# Substitutions at the interface of a minibinder with Toxin CcdB

A phenylalanine ends the chain of Toxin CcdB from Sphingomonas, the target considered here, and supplies the only aromatic ring of the site. Facing it is a helical minibinder of 85 residues. All structures and binding effects described here are computed, and none is measured.

Target sequence: MAQFDAVKVTGGVIALDCQSDFLADLDTRFVVPLRATKQVDLPRLTPTFDVDGERLTMITPLARSINKRDILGIVVSLSEHEYDIKAALDLLITGF

Starting binder sequence: GLKGMTKKEAVAAIKALMDEIEERMKGLPKKTRKKFKKMFDDIKDLLKRILKDDDASEEEVMFVLEIVYAALRIQLAQIERALAN

Modelled complex:
Amino acid sequence: MAQFDAVKVTGGVIALDCQSDFLADLDTRFVVPLRATKQVDLPRLTPTFDVDGERLTMITPLARSINKRDILGIVVSLSEHEYDIKAALDLLITGF
Amino acid sequence: GLKGMTKKEAVAAIKALMDEIEERMKGLPKKTRKKFKKMFDDIKDLLKRILKDDDASEEEVMFVLEIVYAALRIQLAQIERALAN
């Protein structure tokens, strides 16, 4: 698992794994839900990405910690979207 | 969050939080206040859109309301931090 992988989580949920590679040994990972939604559209805060042929929105306000054992597998890397992901996380943390 | 709330209760909680945010923003320097106001208005617009969407299921509405509430909670915390400086 690597930072900015889209991962499958228990319960049929897709999430964006934002855990720093330097913290990969922790039992938990910092993730953000990725959901198919046409309603959630907050500029910069909730960007939308193509995830294995599906348009999924990064639901940044619902960022959370999950246990690594709940991660079932990797779907695709979203590291090419690093700047957009970091911009959303910066907005979450600082309000700017 | 909004766990266990009806749609009516969730909207009431969101509106109360929006009122508090507007009051807190009055204490911010003008430039900083304008930045928070922009995000606040974007969140308010999202709320208006979901409440007017006749095609959205109750589940979809509650999902978006949870996001609106979370975003406002984050914004309030950021405003409080800015006021402390």

In the starting model, binder helix 2 runs from the target's F96 and L91 to the target loop bearing P43, L42 and Q39. Helix 3 lies across the target's V40, I59, P61 and L62 and continues toward its L92 and T94. Each mutant is made from the best design so far and compared with it, and all substitutions are in the binder.

## F36V/I67Y

The takeaway for F36V/I67Y is that predicted binding deteriorates sharply. Binder F36 originally rests against target F96, and binder I67 against the target's V40, I59 and L62. The mutant cannot be placed reliably on the target. Valine may cover the terminal ring poorly, or tyrosine may crowd its aliphatic neighbours, but the two effects cannot be separated. Neither substitution is kept.

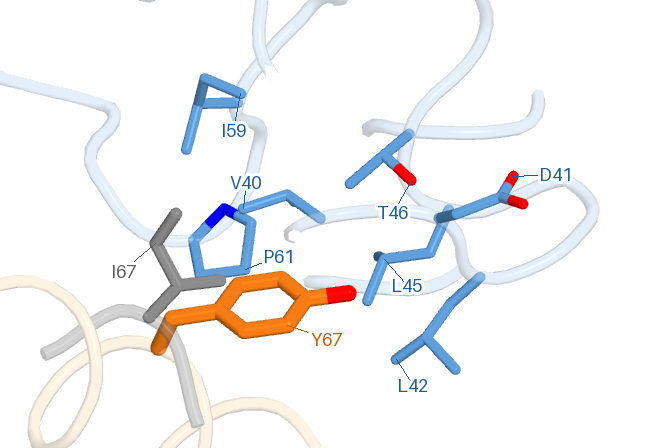
I67Y, with the old side chain in gray, the new one in orange and target residues, including V40, L42, I59 and P61, in blue. Dashes in these pictures mark polar contacts in a single prediction; the text follows the consensus of the predictions, so the two can differ.

## K35E

For K35E, computed binding is essentially unchanged from the starting design, which is retained. Glutamate lies against target F96 just as lysine does. Tolerance of a charge reversal suggests that this contact uses the methylene groups the two side chains share.

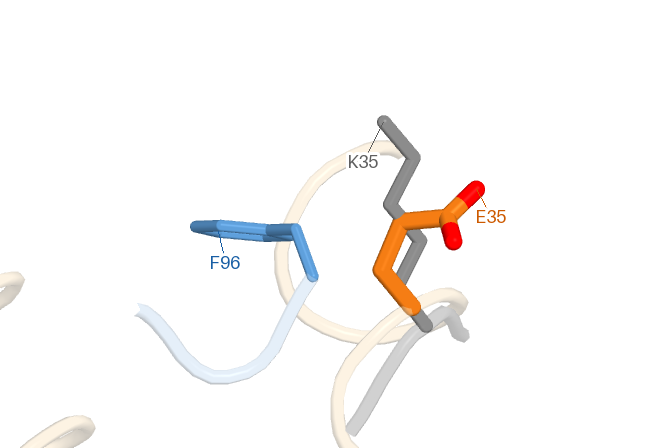
K35E beside target F96.

## L46Q

With L46Q, the binder is predicted to hold the target less tightly. Binder L46 makes a nonpolar contact with target L42, whereas the glutamine mutant has no dependable bound model. An amide is costly to bury without hydrogen-bond partners, which plausibly explains the loss. Leucine stays.

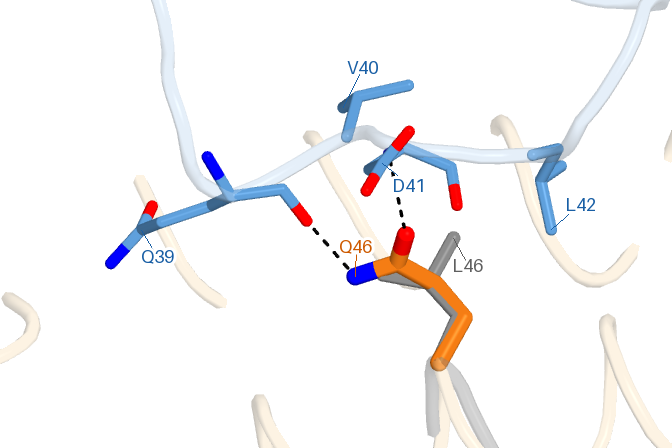
L46Q with target Q39, V40, D41 and L42.

## F36D/R49K/I50T

Predicted affinity is compromised in F36D/R49K/I50T, and the mutant is set aside. Beforehand, binder F36 meets target F96, binder I50 meets target Q39, and binder R49 only grazes the target's Q39 and D41. The new contacts are too uncertain to describe. A carboxylate beside an aromatic ring is a reasonable suspect, although the other substitutions may contribute.

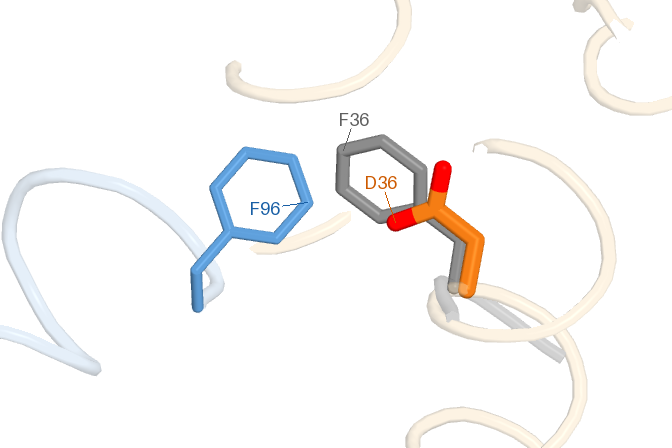
F36D near target F96, with the mutant laid onto the earlier design's pose.

## D53N/F63Y/A71F

Given D53N/F63Y/A71F, modelled binding drops. In the starting design, binder D53 hydrogen-bonds to target Q39, binder F63 lies on the target's R35 and I59, and binder A71 touches target P61. No trustworthy arrangement emerges for the mutant. A phenyl ring may not fit where alanine meets the proline, though this substitution is not tested alone. None of the three is kept.

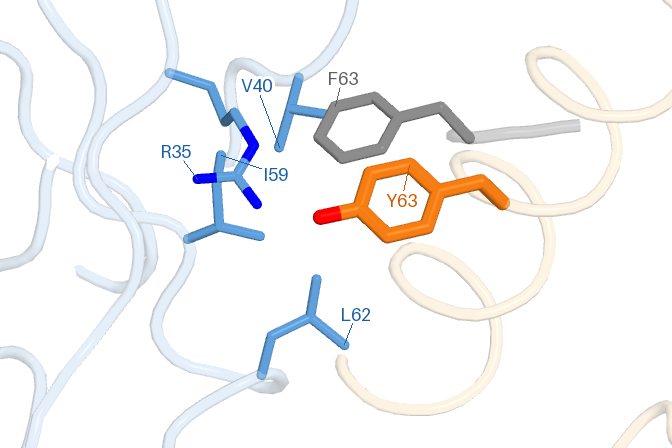
F63Y among target R35, V40, I59 and L62.

## A71G

In the modelled complex, A71G is an affinity-reducing change. It removes the methyl group that touches target P61 and leaves the binder's placement uncertain. Glycine also favors helices less than alanine does, so both lost packing and a looser helix 3 could be responsible. Alanine is retained.

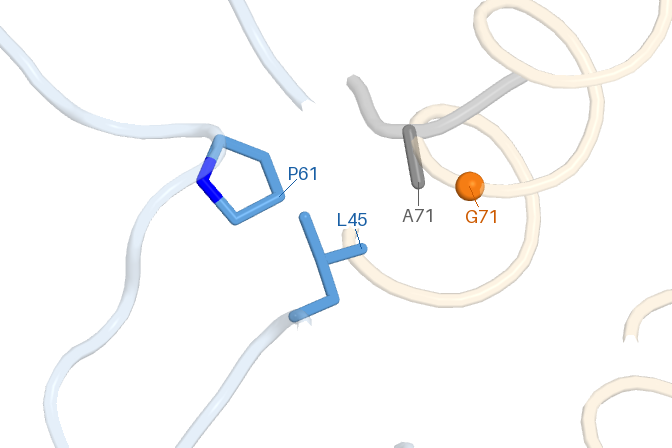
A71G with target L45 and P61.

## L46F/I50T/Q78E

The result for L46F/I50T/Q78E is a severe deterioration in predicted binding. The original side chains contact the target's L42, Q39 and T94, respectively, and the mutant yields no credible complex. Added bulk, reduced nonpolar surface and a new charge arrive together, and any of them could do harm. The starting design remains the best design so far.

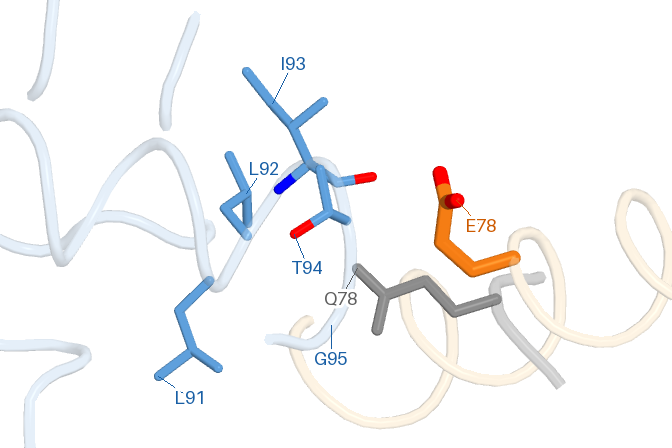
Q78E beside the target segment from L91 to G95.

## M39L

For M39L, computed binding is improved relative to the best design so far. Methionine contacts target L91, and leucine keeps that contact while also reaching target G95. Its branched, less flexible side chain may fit more snugly where the target's last helix ends. M39L is carried forward.

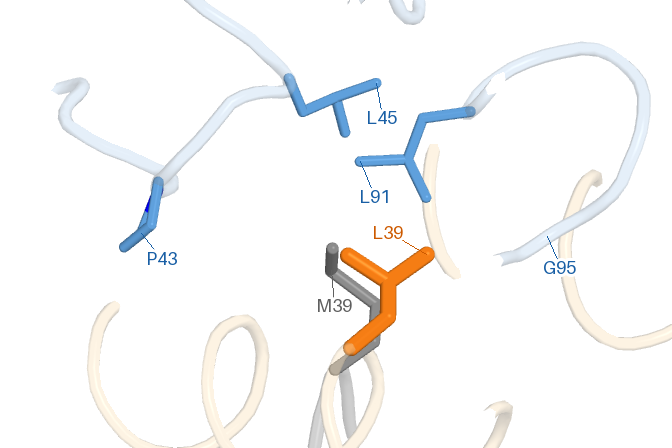
M39L with target P43, L45, L91 and G95.

## I43Y

With I43Y, the binder is expected to bind far less tightly. Binder I43 sits against target L42, but with tyrosine the binder cannot be positioned with any certainty. The likely reading is that a long ring with a polar tip does not fit the space beside this leucine. Isoleucine stays.

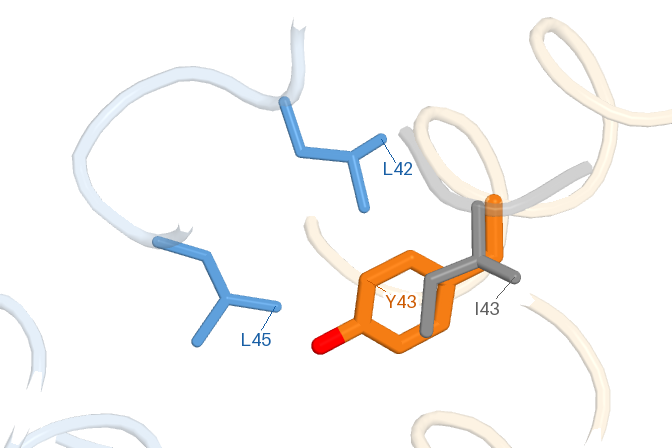
I43Y next to target L42 and L45.

## I67V

Predicted affinity is greatly improved by I67V. Valine touches the same target residues that isoleucine does at this stage, namely V40, I59, P61 and L62, and binder F63 gains a contact with target L62. Valine keeps the branched, nonpolar character with one carbon fewer, which may let helix 3 settle more comfortably onto the patch. I67V joins M39L in the design.

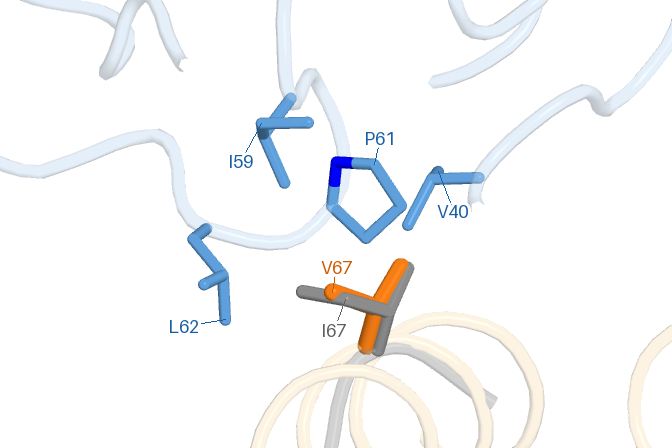
I67V against target V40, I59, P61 and L62.

## I50Y/F63Q/V67Q

Modelled binding, given I50Y/F63Q/V67Q, drops steeply. Binder F63 and V67 together cover the target's R35, V40, I59, P61 and L62, while binder I50 meets target Q39. The mutant's contacts cannot be assigned. Two amides on a largely hydrophobic surface are probably unfavorable, although the tyrosine may share responsibility. The mutant is discarded.

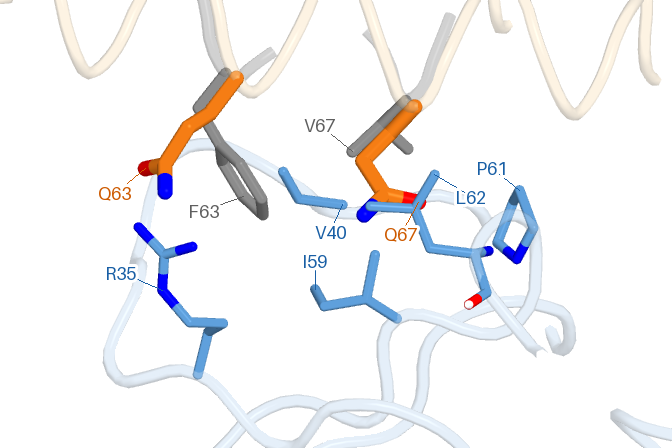
V67Q and F63Q with target R35, V40, I59, P61 and L62, the mutant laid onto the earlier design's pose.

## M18L/I74S/Q78N

For the modelled complex, M18L/I74S/Q78N is an affinity-enhancing change. Binder I74 rests on the target's P61 and L92, whereas S74 hydrogen-bonds to the backbone of target L92. Binder Q78 bonds to the backbone of target I93; the shorter N78 bonds to that of L92 instead and stays against the target's T94 and G95. Binder R81 takes over the bond to target I93, while binder F63 loses its contact with target L62.

Carbonyl groups at the end of a helix lack their usual partners, so short hydrogen-bond donors plausibly suit this part of the target. Binder position 18 makes no lasting target contact with either side chain, but it could affect the fold, and no single substitution can take the credit. All three are carried forward.

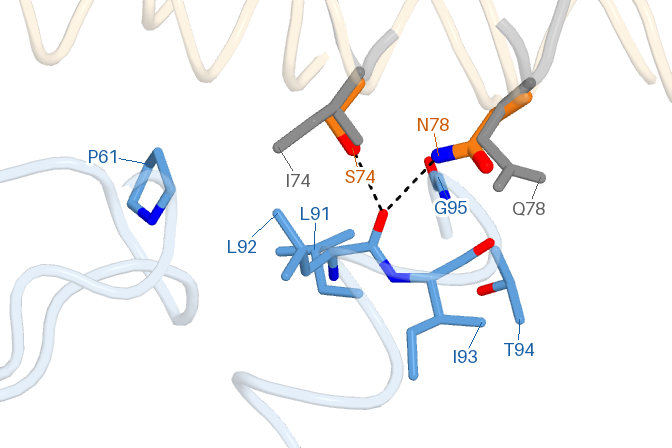
Q78N and I74S with target P61 and the segment from L91 to G95.

## L46I

The finding for L46I is that predicted binding holds about steady. Isoleucine preserves the contact with target L42. Binder L39 gains a contact with target L45, and binder R49 a hydrogen bond to the backbone of target Q39, without evident net benefit. Together with L46Q, this suggests that aliphatic character matters more here than the position of the branch. The design keeps leucine.

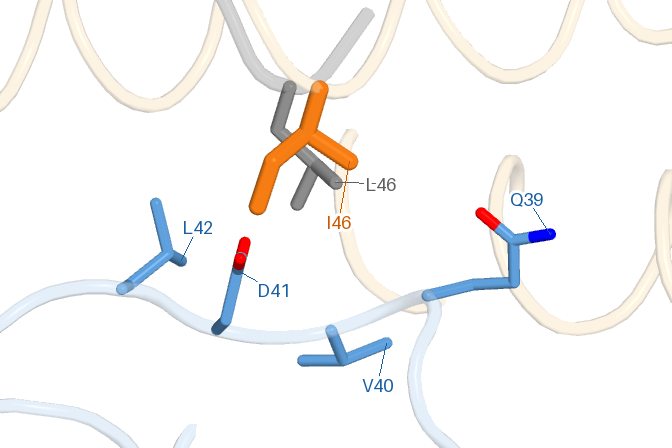
L46I beside the target loop from Q39 to L42.

## V64L/N78Q

For V64L/N78Q, computed binding is much weakened relative to the best design so far. Binder V64 touches target Q39, and binder N78 bonds to the backbone of target L92; where their replacements lie is unresolved. Glutamine is accommodated at position 78 in earlier designs, so it may be too long only in the present setting, or leucine may crowd the target loop. Neither is adopted.

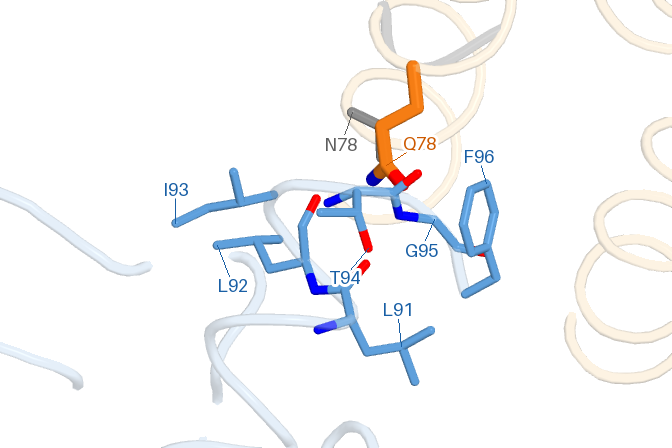
N78Q with the target segment from L91 to F96, the mutant laid onto the earlier design's pose.

## N78E

With N78E, the binder is predicted to bind much less tightly, and no reliable bound geometry is found. Asparagine bonds to the backbone of target L92 and lies against the target's T94 and G95. Glutamate is longer, cannot donate a hydrogen bond to a carbonyl, and brings negative charge to the electronegative end of a helix. Each could contribute to the loss. N78 stays.

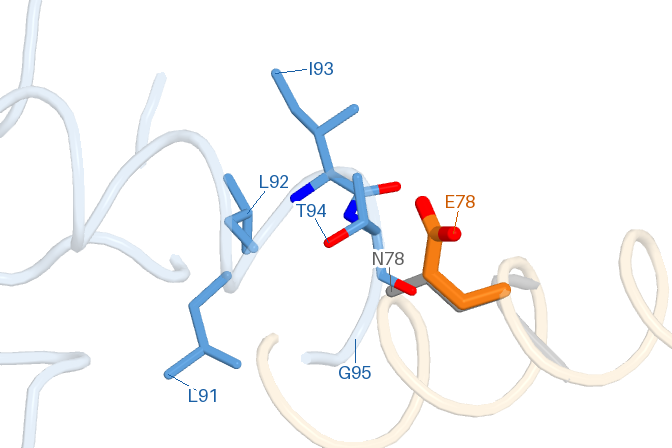
N78E near target L92, I93, T94 and G95, with the mutant laid onto the earlier design's pose.

## L39A

Expected affinity is compromised by L39A. Leucine reaches target L91, whereas alanine has no persistent contact with the target. Elsewhere, binder I43 and N78 lose contacts with the target's L42 and G95, respectively, while binder L46 and F63 gain contacts with its V40 and L62. The position seems to need enough nonpolar length to span the gap, as methionine and leucine both have. L39 is retained.

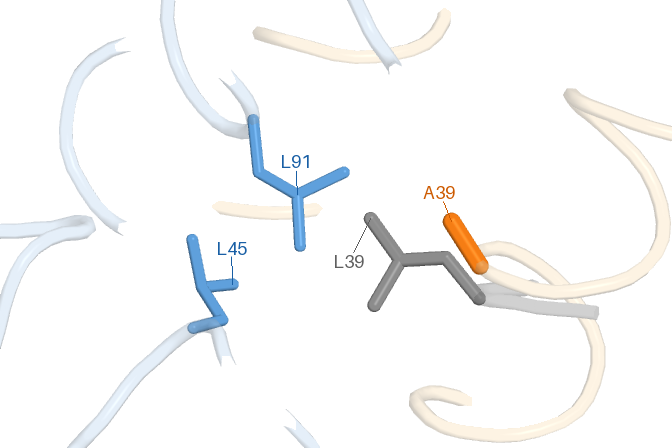
L39A with target L45 and L91.

## I21V/K38P

Given I21V/K38P, predicted binding rises. Neither position is in steady contact with the target before or after. Binder R49 gains a hydrogen bond to the backbone of target D41, binder F63 regains target L62, and binder I43 loses target L42. Proline often bends a helix and might reposition helix 2, but the contacts do not establish the cause or which substitution matters. Both are carried forward.

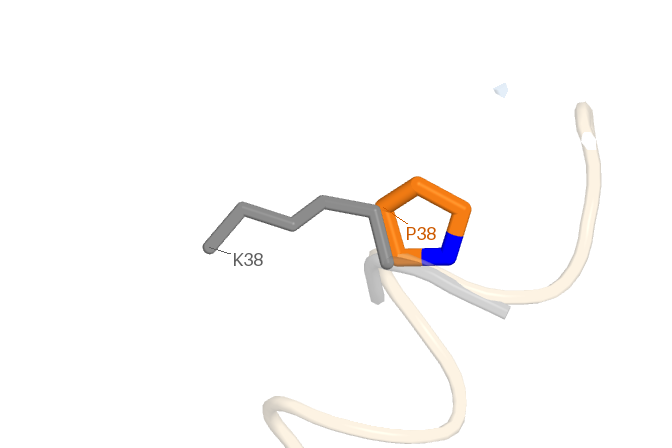
K38P, with no target residue close enough to be drawn.

## F63L

In the computed complex, F63L is roughly affinity-neutral. Phenylalanine spans the target's R35, V40, I59 and L62, while leucine reaches only V40, and binder V67 loses target I59. Meanwhile, target Q39 gains a hydrogen bond from binder D53 and contacts with binder E60 and V64. These gains may offset the smaller hydrophobic footprint. The design keeps F63.

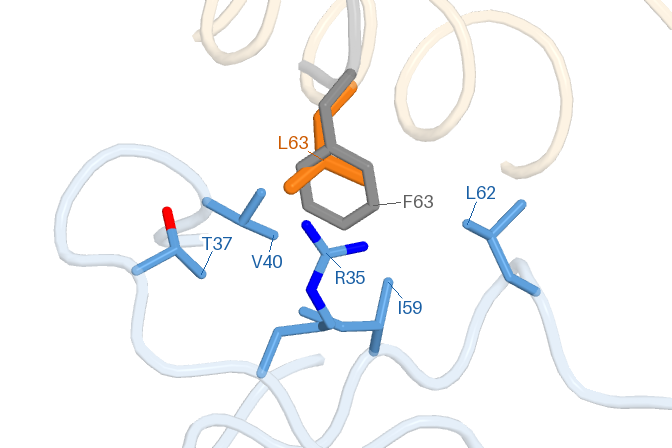
F63L among target R35, T37, V40, I59 and L62.

## D53F/A71W

The takeaway for D53F/A71W is that predicted binding deteriorates greatly. Binder D53 only brushes target Q39, whereas F53 lies on the target's K38 and Q39 and makes a backbone hydrogen bond to the latter. Binder position 71 leaves target P61 for target F96, and the whole binder shifts.

New contacts appear, including a salt bridge from binder R49 to target D41, but binder F36 and L39 lose target G95, and binder F63 loses target R35. Tryptophan may be too large to sit over the proline, although its effect is not isolated. The mutant is not kept.

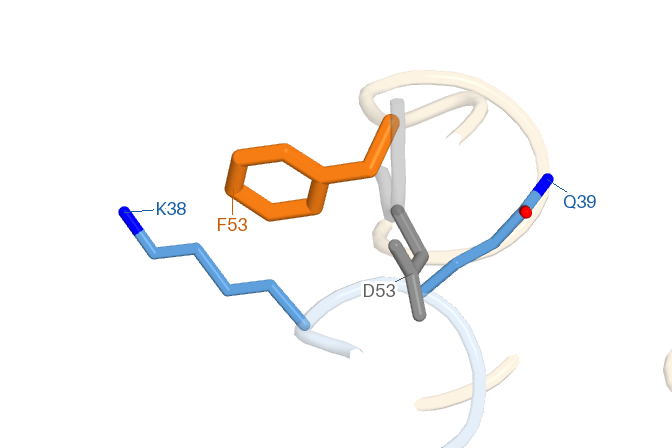
D53F with target K38 and Q39, the old binder laid onto the new pose.

## M18L/I21V/K38P/M39L/I67V/I74S/Q78N

The best design overall combines these substitutions. It is predicted to bind far better than the starting design, and its interface is modelled with confidence.

Final binder sequence: GLKGMTKKEAVAAIKALLDEVEERMKGLPKKTRKKFKPLFDDIKDLLKRILKDDDASEEEVMFVLEVVYAALRSQLANIERALAN

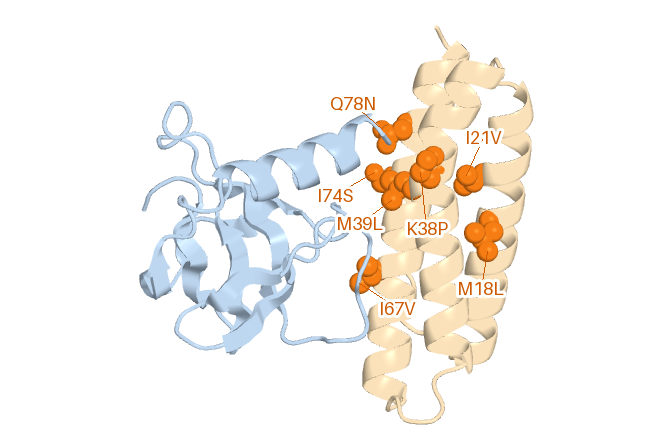
The whole final complex, with the target in pale blue, the binder in pale orange and side chains that differ from the start as orange spheres.

## What the target wants from a binder

The predictions favor compact nonpolar side chains over the target's V40, I59, P61 and L62. Valine does much better than isoleucine at binder position 67, and alanine better than glycine at 71, while position 63 accepts phenylalanine or leucine. On helix 2, they favor leucine at 39 against target L91 and leucine or isoleucine at 46 against target L42. Beside target F96, binder position 35 tolerates either charge; binder F36 is retained, though it is never varied alone.

At the end of the target's last helix, the favored arrangement is polar, with binder S74, N78 and R81 bonding to the backbone of the target's L92 and I93. The gain associated with S74 and N78 belongs to a group that includes M18L, just as that of I21V/K38P belongs to the pair.

The predictions argue directly against glutamate at binder position 78, tyrosine at 43, glutamine at 46, alanine at 39 and glycine at 71. With less certainty, since the evidence comes from combined substitutions, they also disfavor aromatic rings at 67 or 71 and glutamines over the central hydrophobic patch.